# Side-chain preferences of a minibinder against a Phenylobacterium Hpt domain

The target was an Hpt domain-containing protein from Phenylobacterium, and the sequence used may be only one domain of it.

Target sequence: MKMSSPGDAGRVDFGFLDRLAAGDRGLMREVLEIFLEEAEGWKARLGDGRGPEAADVIHTLKGSGRAVGAHALGDLCEDWEMGEFEEVDGILLELAQAEAEIRDWLAG

Starting binder, 67 residues: DEDEDENEEELERLMELYRELLRELLRARKALRAGAKDKGSARNRRAVEDVREALDMVVDAIEELMQ

Computed backbone of the complex, before any changes:
Amino acid sequence: MKMSSPGDAGRVDFGFLDRLAAGDRGLMREVLEIFLEEAEGWKARLGDGRGPEAADVIHTLKGSGRAVGAHALGDLCEDWEMGEFEEVDGILLELAQAEAEIRDWLAG
Amino acid sequence: DEDEDENEEELERLMELYRELLRELLRARKALRAGAKDKGSARNRRAVEDVREALDMVVDAIEELMQ
């Protein structure tokens, strides 16, 4: 079975964000730039996920990711909050992928 | 069934609120950057956090309604 569908377009649902912004591409750019700027601080505060800020960072990352259409990132953060896993490597990988897509969108 | 019309109206209201809150977030972040060297940084940081929390709540409501 080949899953060659173009549905693997990415980790960020830009269509969802476009709908939220009512087609205002300037507003989309602003929110995506905010996400990229704040992601550096979130990663620093999260560290290996064992520090005292981890729960607060993951909660913020969940909401911020969902706000830009990073649904899978938000879901991973929620699963972490529910105790489904303790490591943050998967969350950080998903975040990095979302960041790459956002940078590509902003450059295009 | 006219339940779809009511949901769509609520979704439109929430999306408008999302945009208003996002613009407020942009203003709050500008204020934070402008005051980063000042003693007002904690107050400005709290303002950004308050708007972000409101924005998160609105996005949650939007996602629930769209399911």
């Amino acid at each position: 079975m080949k899953m060659s569908s173009p549905g693997d377009a990415g980790r960020v649902d830009f269509g969802f964000l476009d709908r939220l912004a009512a087609g205002d591409r300037g507003l989309m750019r602003e929110v995506l730039e905010i996400f990229l700027e704040e992601a550096e601080g979130w990663k620093a505060r999260l560290g290996d996920g064992r520090g005292p800020e981890a729960a607060d960072v993951i909660h913020t990352l969940k909401g911020s990711g969902r706000a830009v259409g990073a649904h899978a990132l938000g879901d991973l953060c929620e699963d972490w909050e529910m105790g489904e896993f303790e490591e943050v490597d998967g969350i950080l990988l998903e975040l990095a992928q979302a960041e790459a897509e956002i940078r590509d969108w902003l450059a295009g | 069934d006219e339940d779809e019309d009511e949901n769509e109206e609520e979704l439109e209201r929430l999306m408008e609120l999302y945009r208003e809150l996002l613009r407020e977030l942009l203003r709050a972040r500008k204020a934070l950057r402008a005051g980063a060297k000042d003693k007002g940084s904690a107050r400005n940081r709290r303002a950004v956090e308050d708007v972000r929390e409101a924005l998160d709540m609105v996005v949650d409501a939007i996602e629930e309604l769209m399911q």

The target's site was mostly helical. It included nonpolar residues (F16, L20, L27, V31, I34, A67), acidic ones (E30, E37, E38), the basic R19 and R66, and a loop containing A22. The binder faced it with two helices.

All structures and binding effects described here were inferred by computation, not observed in experiments. Each round made one mutation in the current lead, the best design up to that point, and was judged against it.

## 1. L26W

Binder L26, in helix 1, lay against target E30 and I34. With tryptophan there, the design was expected to be a much weaker binder, and the starting design remained the lead. The complex could not be modelled with confidence, so the new contacts were unknown. The indole ring may have been too large for a spot so close to the target helix.

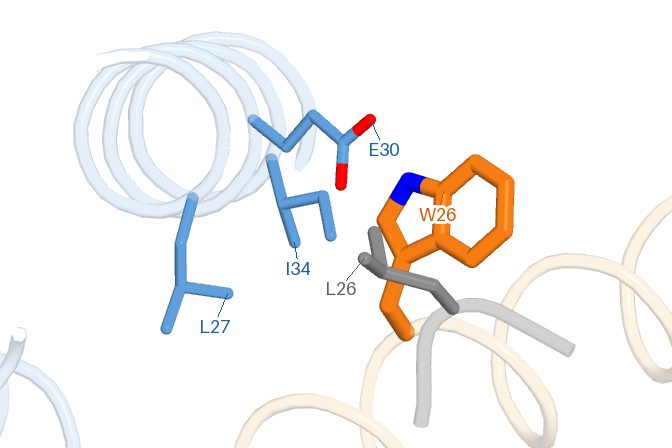
L26W is shown near target L27, E30 and I34, with the old side chain in gray, the new one in orange and target residues in blue. Here and below, any dashes link polar atoms that lie close in one sampled model; a bond that most other predictions lack is treated as absent in the text.

## 2. E63L

In helix 2, binder E63 rested against target R66 and formed a salt bridge with it. Predicted affinity rose sharply with leucine, and E63L joined the lead. L63 gave up the salt bridge and met target F16 instead. Covering an aromatic ring with a nonpolar side chain was probably worth more than the ion pair, since charged groups pay a price for shedding water.

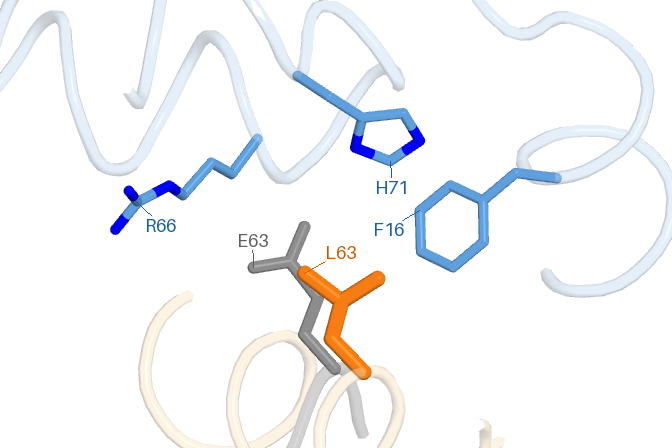
E63L is shown with target F16, R66 and H71.

## 3. M15I

Binder M15, in helix 1, touched target R19 and L20. The calculation strongly disfavored isoleucine, and methionine stayed. I15 touched only L20, while the backbone hydrogen bond made by binder R19 moved from target L20 to A21. Isoleucine is shorter and branches next to the backbone, so it may have fitted this surface less well than flexible methionine.

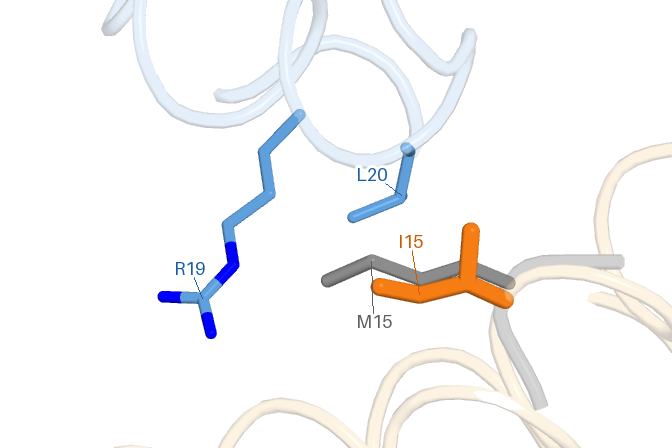
M15I is shown beside target R19 and L20.

## 4. R29V

From helix 1, binder R29 lay along target I34 and E38 and formed salt bridges with E37 and E38. Valine was predicted to be highly deleterious and was not kept. V29 retained only the I34 contact, and binder M15 lost touch with target R19. The likely cost was the two salt bridges, which a short, uncharged side chain could not replace.

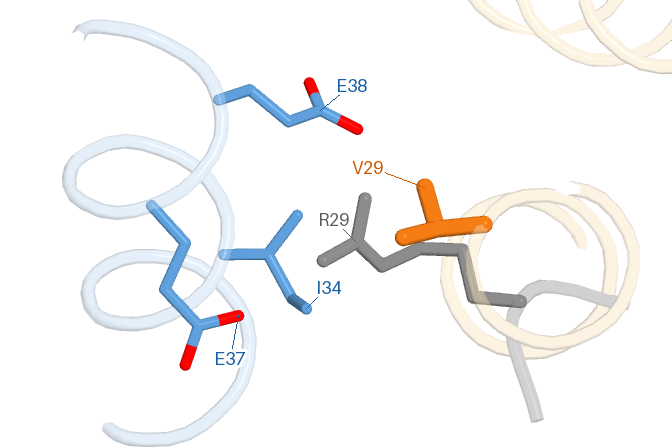
R29V is shown with target I34, E37 and E38.

## 5. N7R

Binder N7, early in helix 1, had no persistent contact with the target. Arginine was predicted to be beneficial, and the lead now carried N7R and E63L. R7 made no persistent contact either, so the interface did not explain the gain. Arginine suits helices better than asparagine and might have steadied this acidic stretch of the binder.

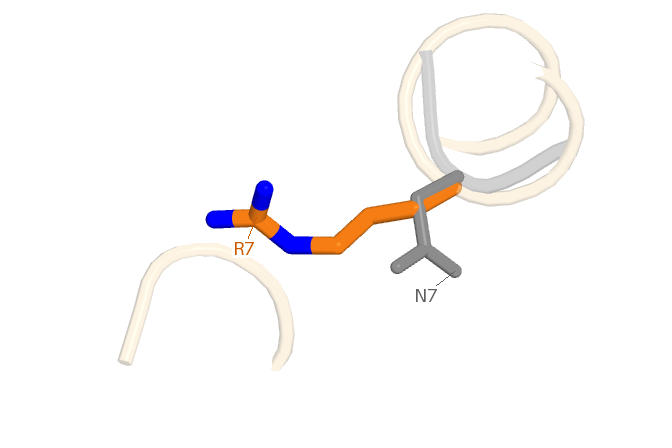
N7R is shown alone, with no target residue near enough to draw.

## 6. R19W

Binder R19, in helix 1, donated a hydrogen bond to the backbone of target L20 and touched A21, A22 and L27. With tryptophan, predicted affinity fell steeply, so the lead was unchanged. No reliable bound arrangement emerged. A rigid ring probably could not reproduce the way arginine reached along the target to a backbone carbonyl.

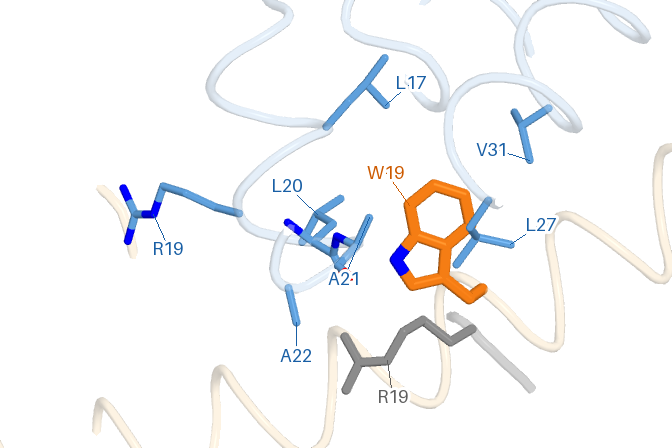
R19W is shown among target residues including L20, A21, A22 and L27.

## 7. M15I

M15I was tried again, now with N7R present and with binder M15 still touching target R19 and L20. The mutant was expected to be a far weaker binder and was dropped. This time I15 kept both contacts, but binder R19 lost its hydrogen bond to target L20, and binder R23 and L26 lost touch with target L27 and I34, respectively. Both M15I models disturbed the same hydrogen bond, suggesting that isoleucine altered how helix 1 sat on the target.

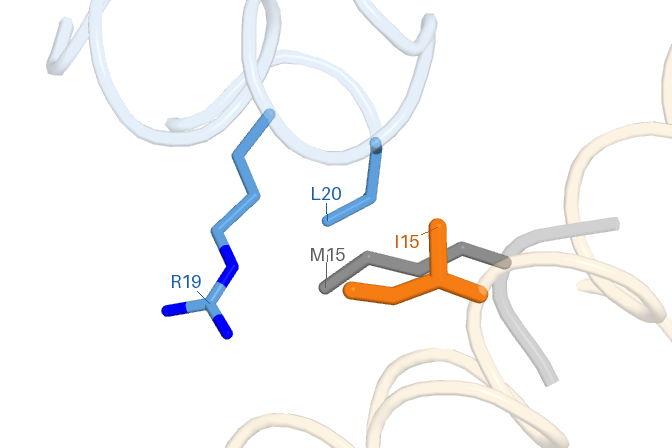
M15I is shown next to target R19 and L20.

## 8. R52E

Binder R52, in helix 2, formed a salt bridge with target E38 and a hydrogen bond with S64. Glutamate was strongly disfavored by the calculation, and arginine was retained. E52 put a negative charge close to E38, while binder D56 and V59 lost their respective contacts with target G63 and R66. Replacing attraction with repulsion probably loosened this part of helix 2.

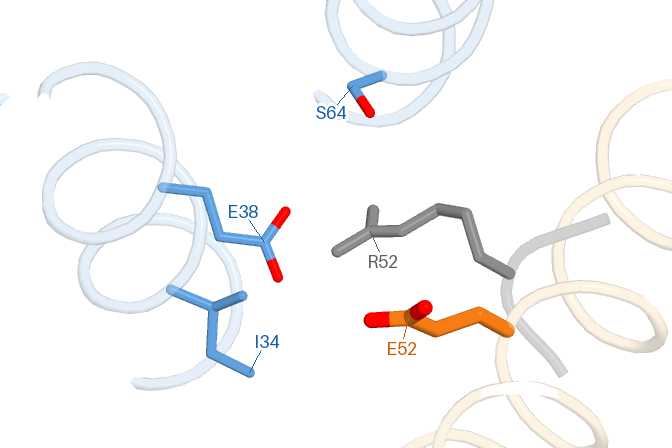
R52E is shown with target I34, E38 and S64.

## 9. Y18F

Binder Y18, in helix 1, leaned on target L20. Predicted affinity fell with phenylalanine, so tyrosine stayed. F18 kept the L20 contact, and the contacts offered no explanation for the loss. The only chemical difference was the hydroxyl, which may have made a polar interaction too intermittent to register in this lead.

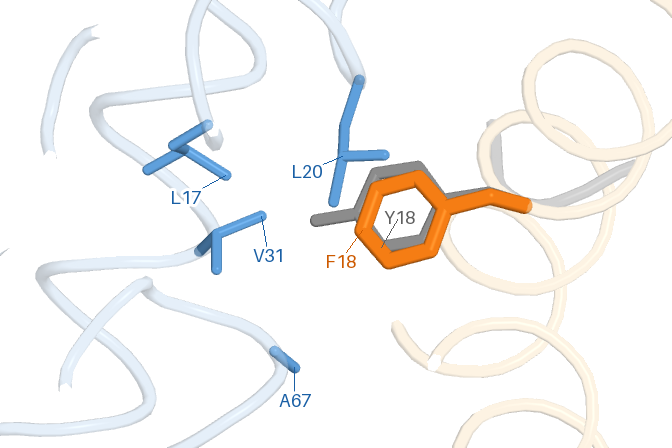
Y18F is shown with target L17, L20, V31 and A67.

## 10. R52M

Methionine replaced binder R52, the partner of target E38 and S64. The mutation was predicted to be highly deleterious and was discarded. M52 only grazed target T60 and S64 and had no interaction with E38. Because a neutral residue also fared badly, repulsion was unlikely to be the whole problem in round 8; the positive charge itself appeared to matter.

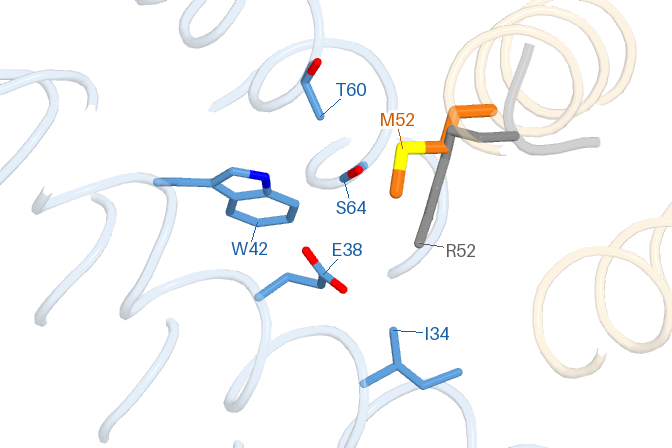
R52M is shown near target residues including E38, T60 and S64.

## 11. L63D

In the current lead, binder L63 touched both target F16 and R66. With aspartate, the design was expected to bind much more weakly, and leucine was kept. D63 made only glancing contact with either residue, and a new hydrogen bond from binder Y18 to the backbone of target A67 did not compensate. As in round 2, the position seemed better served by nonpolar surface than by an acid near R66.

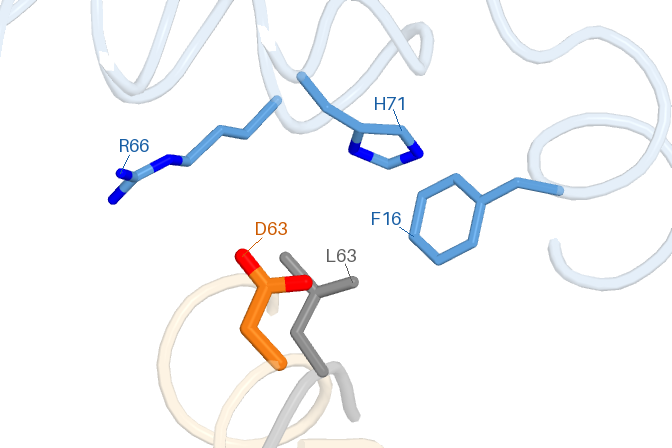
L63D is shown with target F16, R66 and H71.

## 12. R33K

Binder R33, in helix 1, formed a salt bridge with target E37. The calculation favored lysine, and R33K was carried forward with N7R and E63L. K33 kept the salt bridge, and binder Y18 gained a hydrogen bond to the backbone of target A67. That bond suggested a role for the hydroxyl removed in round 9. It might have contributed here, although the contacts did not show how lysine would promote it.

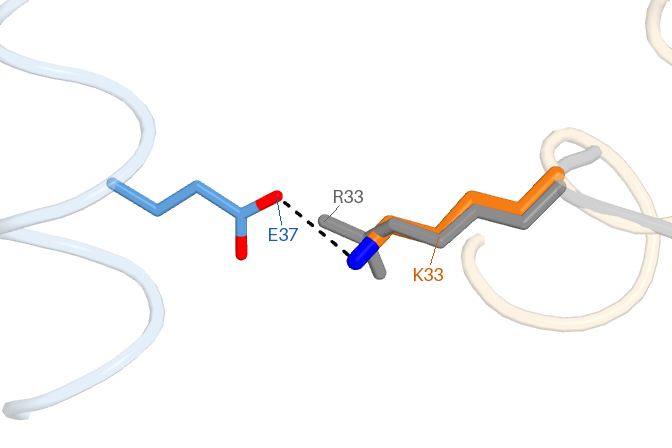
R33K is shown beside target E37.

## 13. R52K

In this lead, binder R52 retained its salt bridge with target E38. Lysine lowered predicted affinity and was not adopted. K52 still paired with E38, but the hydrogen bond from binder Y18 to target A67 disappeared, as did the close contacts of binder L26 with target I34 and binder R29 with target E38. Keeping the charge seemed to limit the loss compared with glutamate or methionine, while arginine's longer reach and broader head may have seated the binder better.

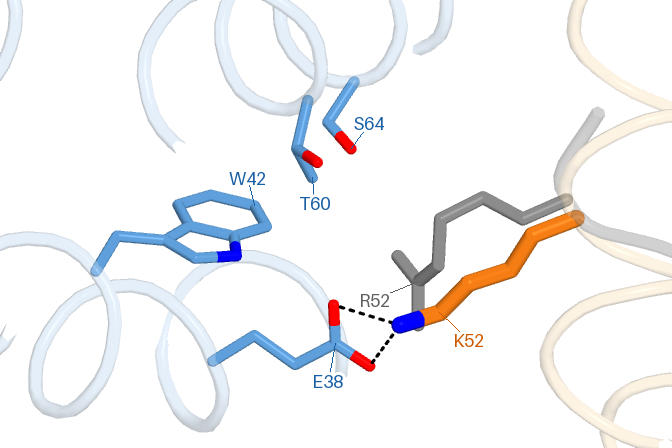
R52K is shown with target E38, W42, T60 and S64.

## 14. L63W

Tryptophan took the place of binder L63, which lay against target F16 and R66. The mutation was predicted to be deleterious, leaving the lead as it was. W63 touched F16 and H71 but not R66, binder V59 switched from target R66 to F16, and binder Y18 lost its hydrogen bond to target A67. The ring supplied nonpolar surface, but its bulk probably shifted the neighboring contacts.

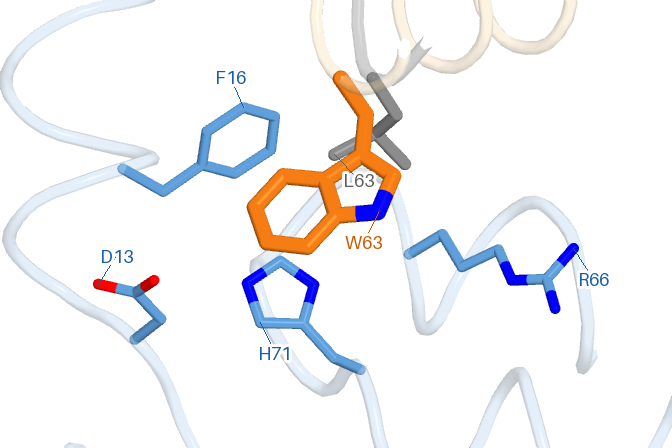
L63W is shown with target D13, F16, R66 and H71.

## 15. L26V

Binder L26, in contact with target E30 and I34, was shortened to valine. Predicted affinity dropped markedly, and leucine stayed. V26 reached E30 but not I34, and an added contact between binder R19 and target L20 did not offset the loss. Together with round 1, this suggested a narrow size preference, with valine too short and tryptophan too large.

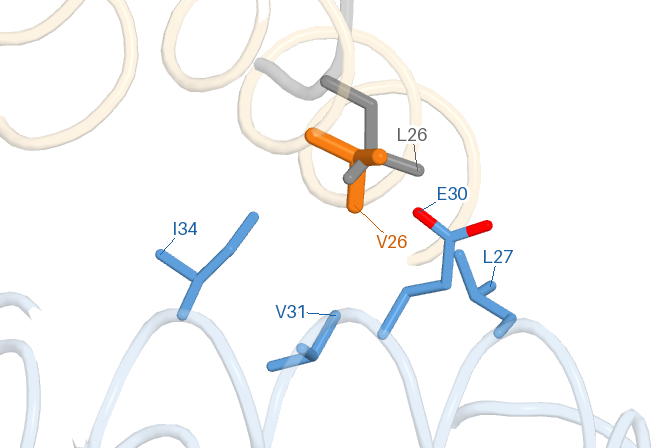
L26V is shown with target L27, E30, V31 and I34.

## 16. R29V

R29V was retested with K33 in place, while binder R29 still touched target I34 and paired with E37 and E38. The calculation again strongly disfavored valine, and the lead was unchanged. V29 touched only I34, though binder R19 gained a contact with target L20. The nearby lysine apparently could not stand in for the two lost salt bridges.

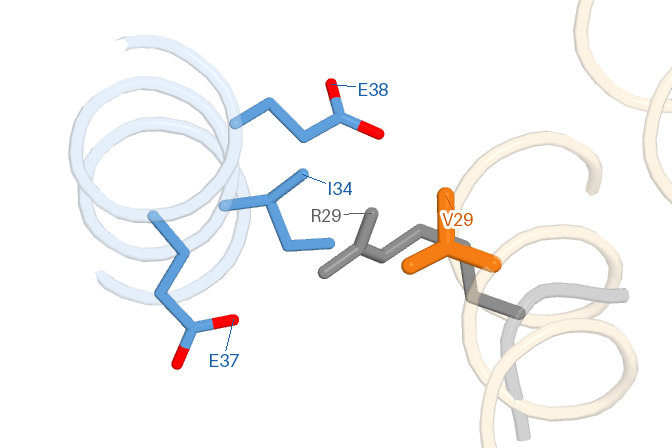
R29V is shown near target I34, E37 and E38.

## 17. L26P

Proline replaced binder L26 where it met target E30 and I34. The resulting design was expected to be a far weaker binder and was set aside. P26 kept both contacts, and the only one lost was between binder L63 and target R66, which seemed too little to explain the drop. Proline cannot donate the backbone hydrogen bond a helix needs, so it probably strained helix 1.

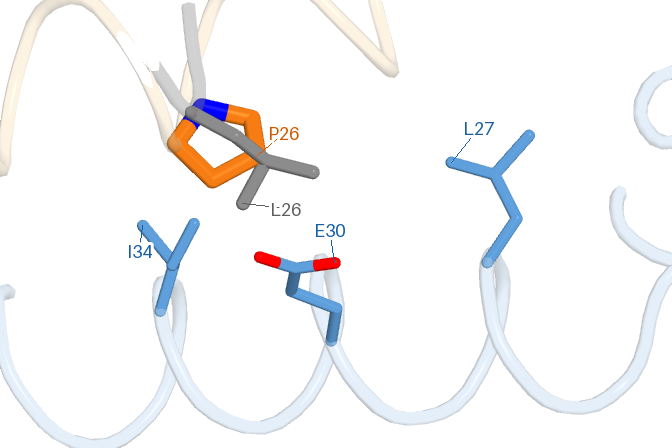
L26P is shown with target L27, E30 and I34.

## The resulting design

The best design was the lead from round 12, carrying N7R, R33K and E63L. Its interface was modelled with confidence, and it was expected to be a much stronger binder than the starting design.

Final sequence: DEDEDEREEELERLMELYRELLRELLRARKALKAGAKDKGSARNRRAVEDVREALDMVVDAILELMQ

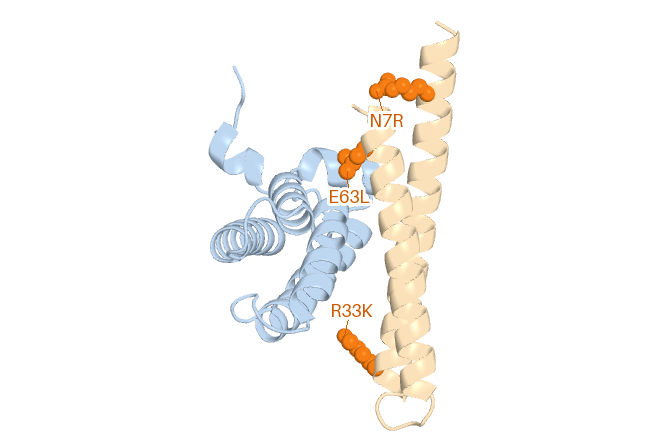
The final complex is shown with the target in pale blue, the binder in pale orange and the side chains that differ from the start as orange spheres.

## What this target wants from a binder

The predictions favored well-fitted nonpolar side chains over the target's hydrophobic residues: leucine at binder position 63 against target F16, leucine at 26 against target I34, and methionine at 15 against target R19 and L20. Binder L22, R23, D56, V59, I62 and M66 also lined the interface but were never varied.

Opposite target E37 and E38, the calculations favored positive charge, with arginine at binder positions 29 and 52 and lysine at 33. Arginine and lysine were not interchangeable, and the preference depended on the position. Binder R19 and Y18, which hydrogen-bonded to the backbone of target L20 and A67, respectively, were preferred to the replacements tried. Arginine at binder position 7 was favored without any steady target contact.

The predictions argued against tryptophan at binder positions 19, 26 and 63, short branched residues at 15, 26 and 29, and proline at 26. They also disfavored an acidic or neutral replacement at 52, and an acid at 63 even when it could pair with target R66.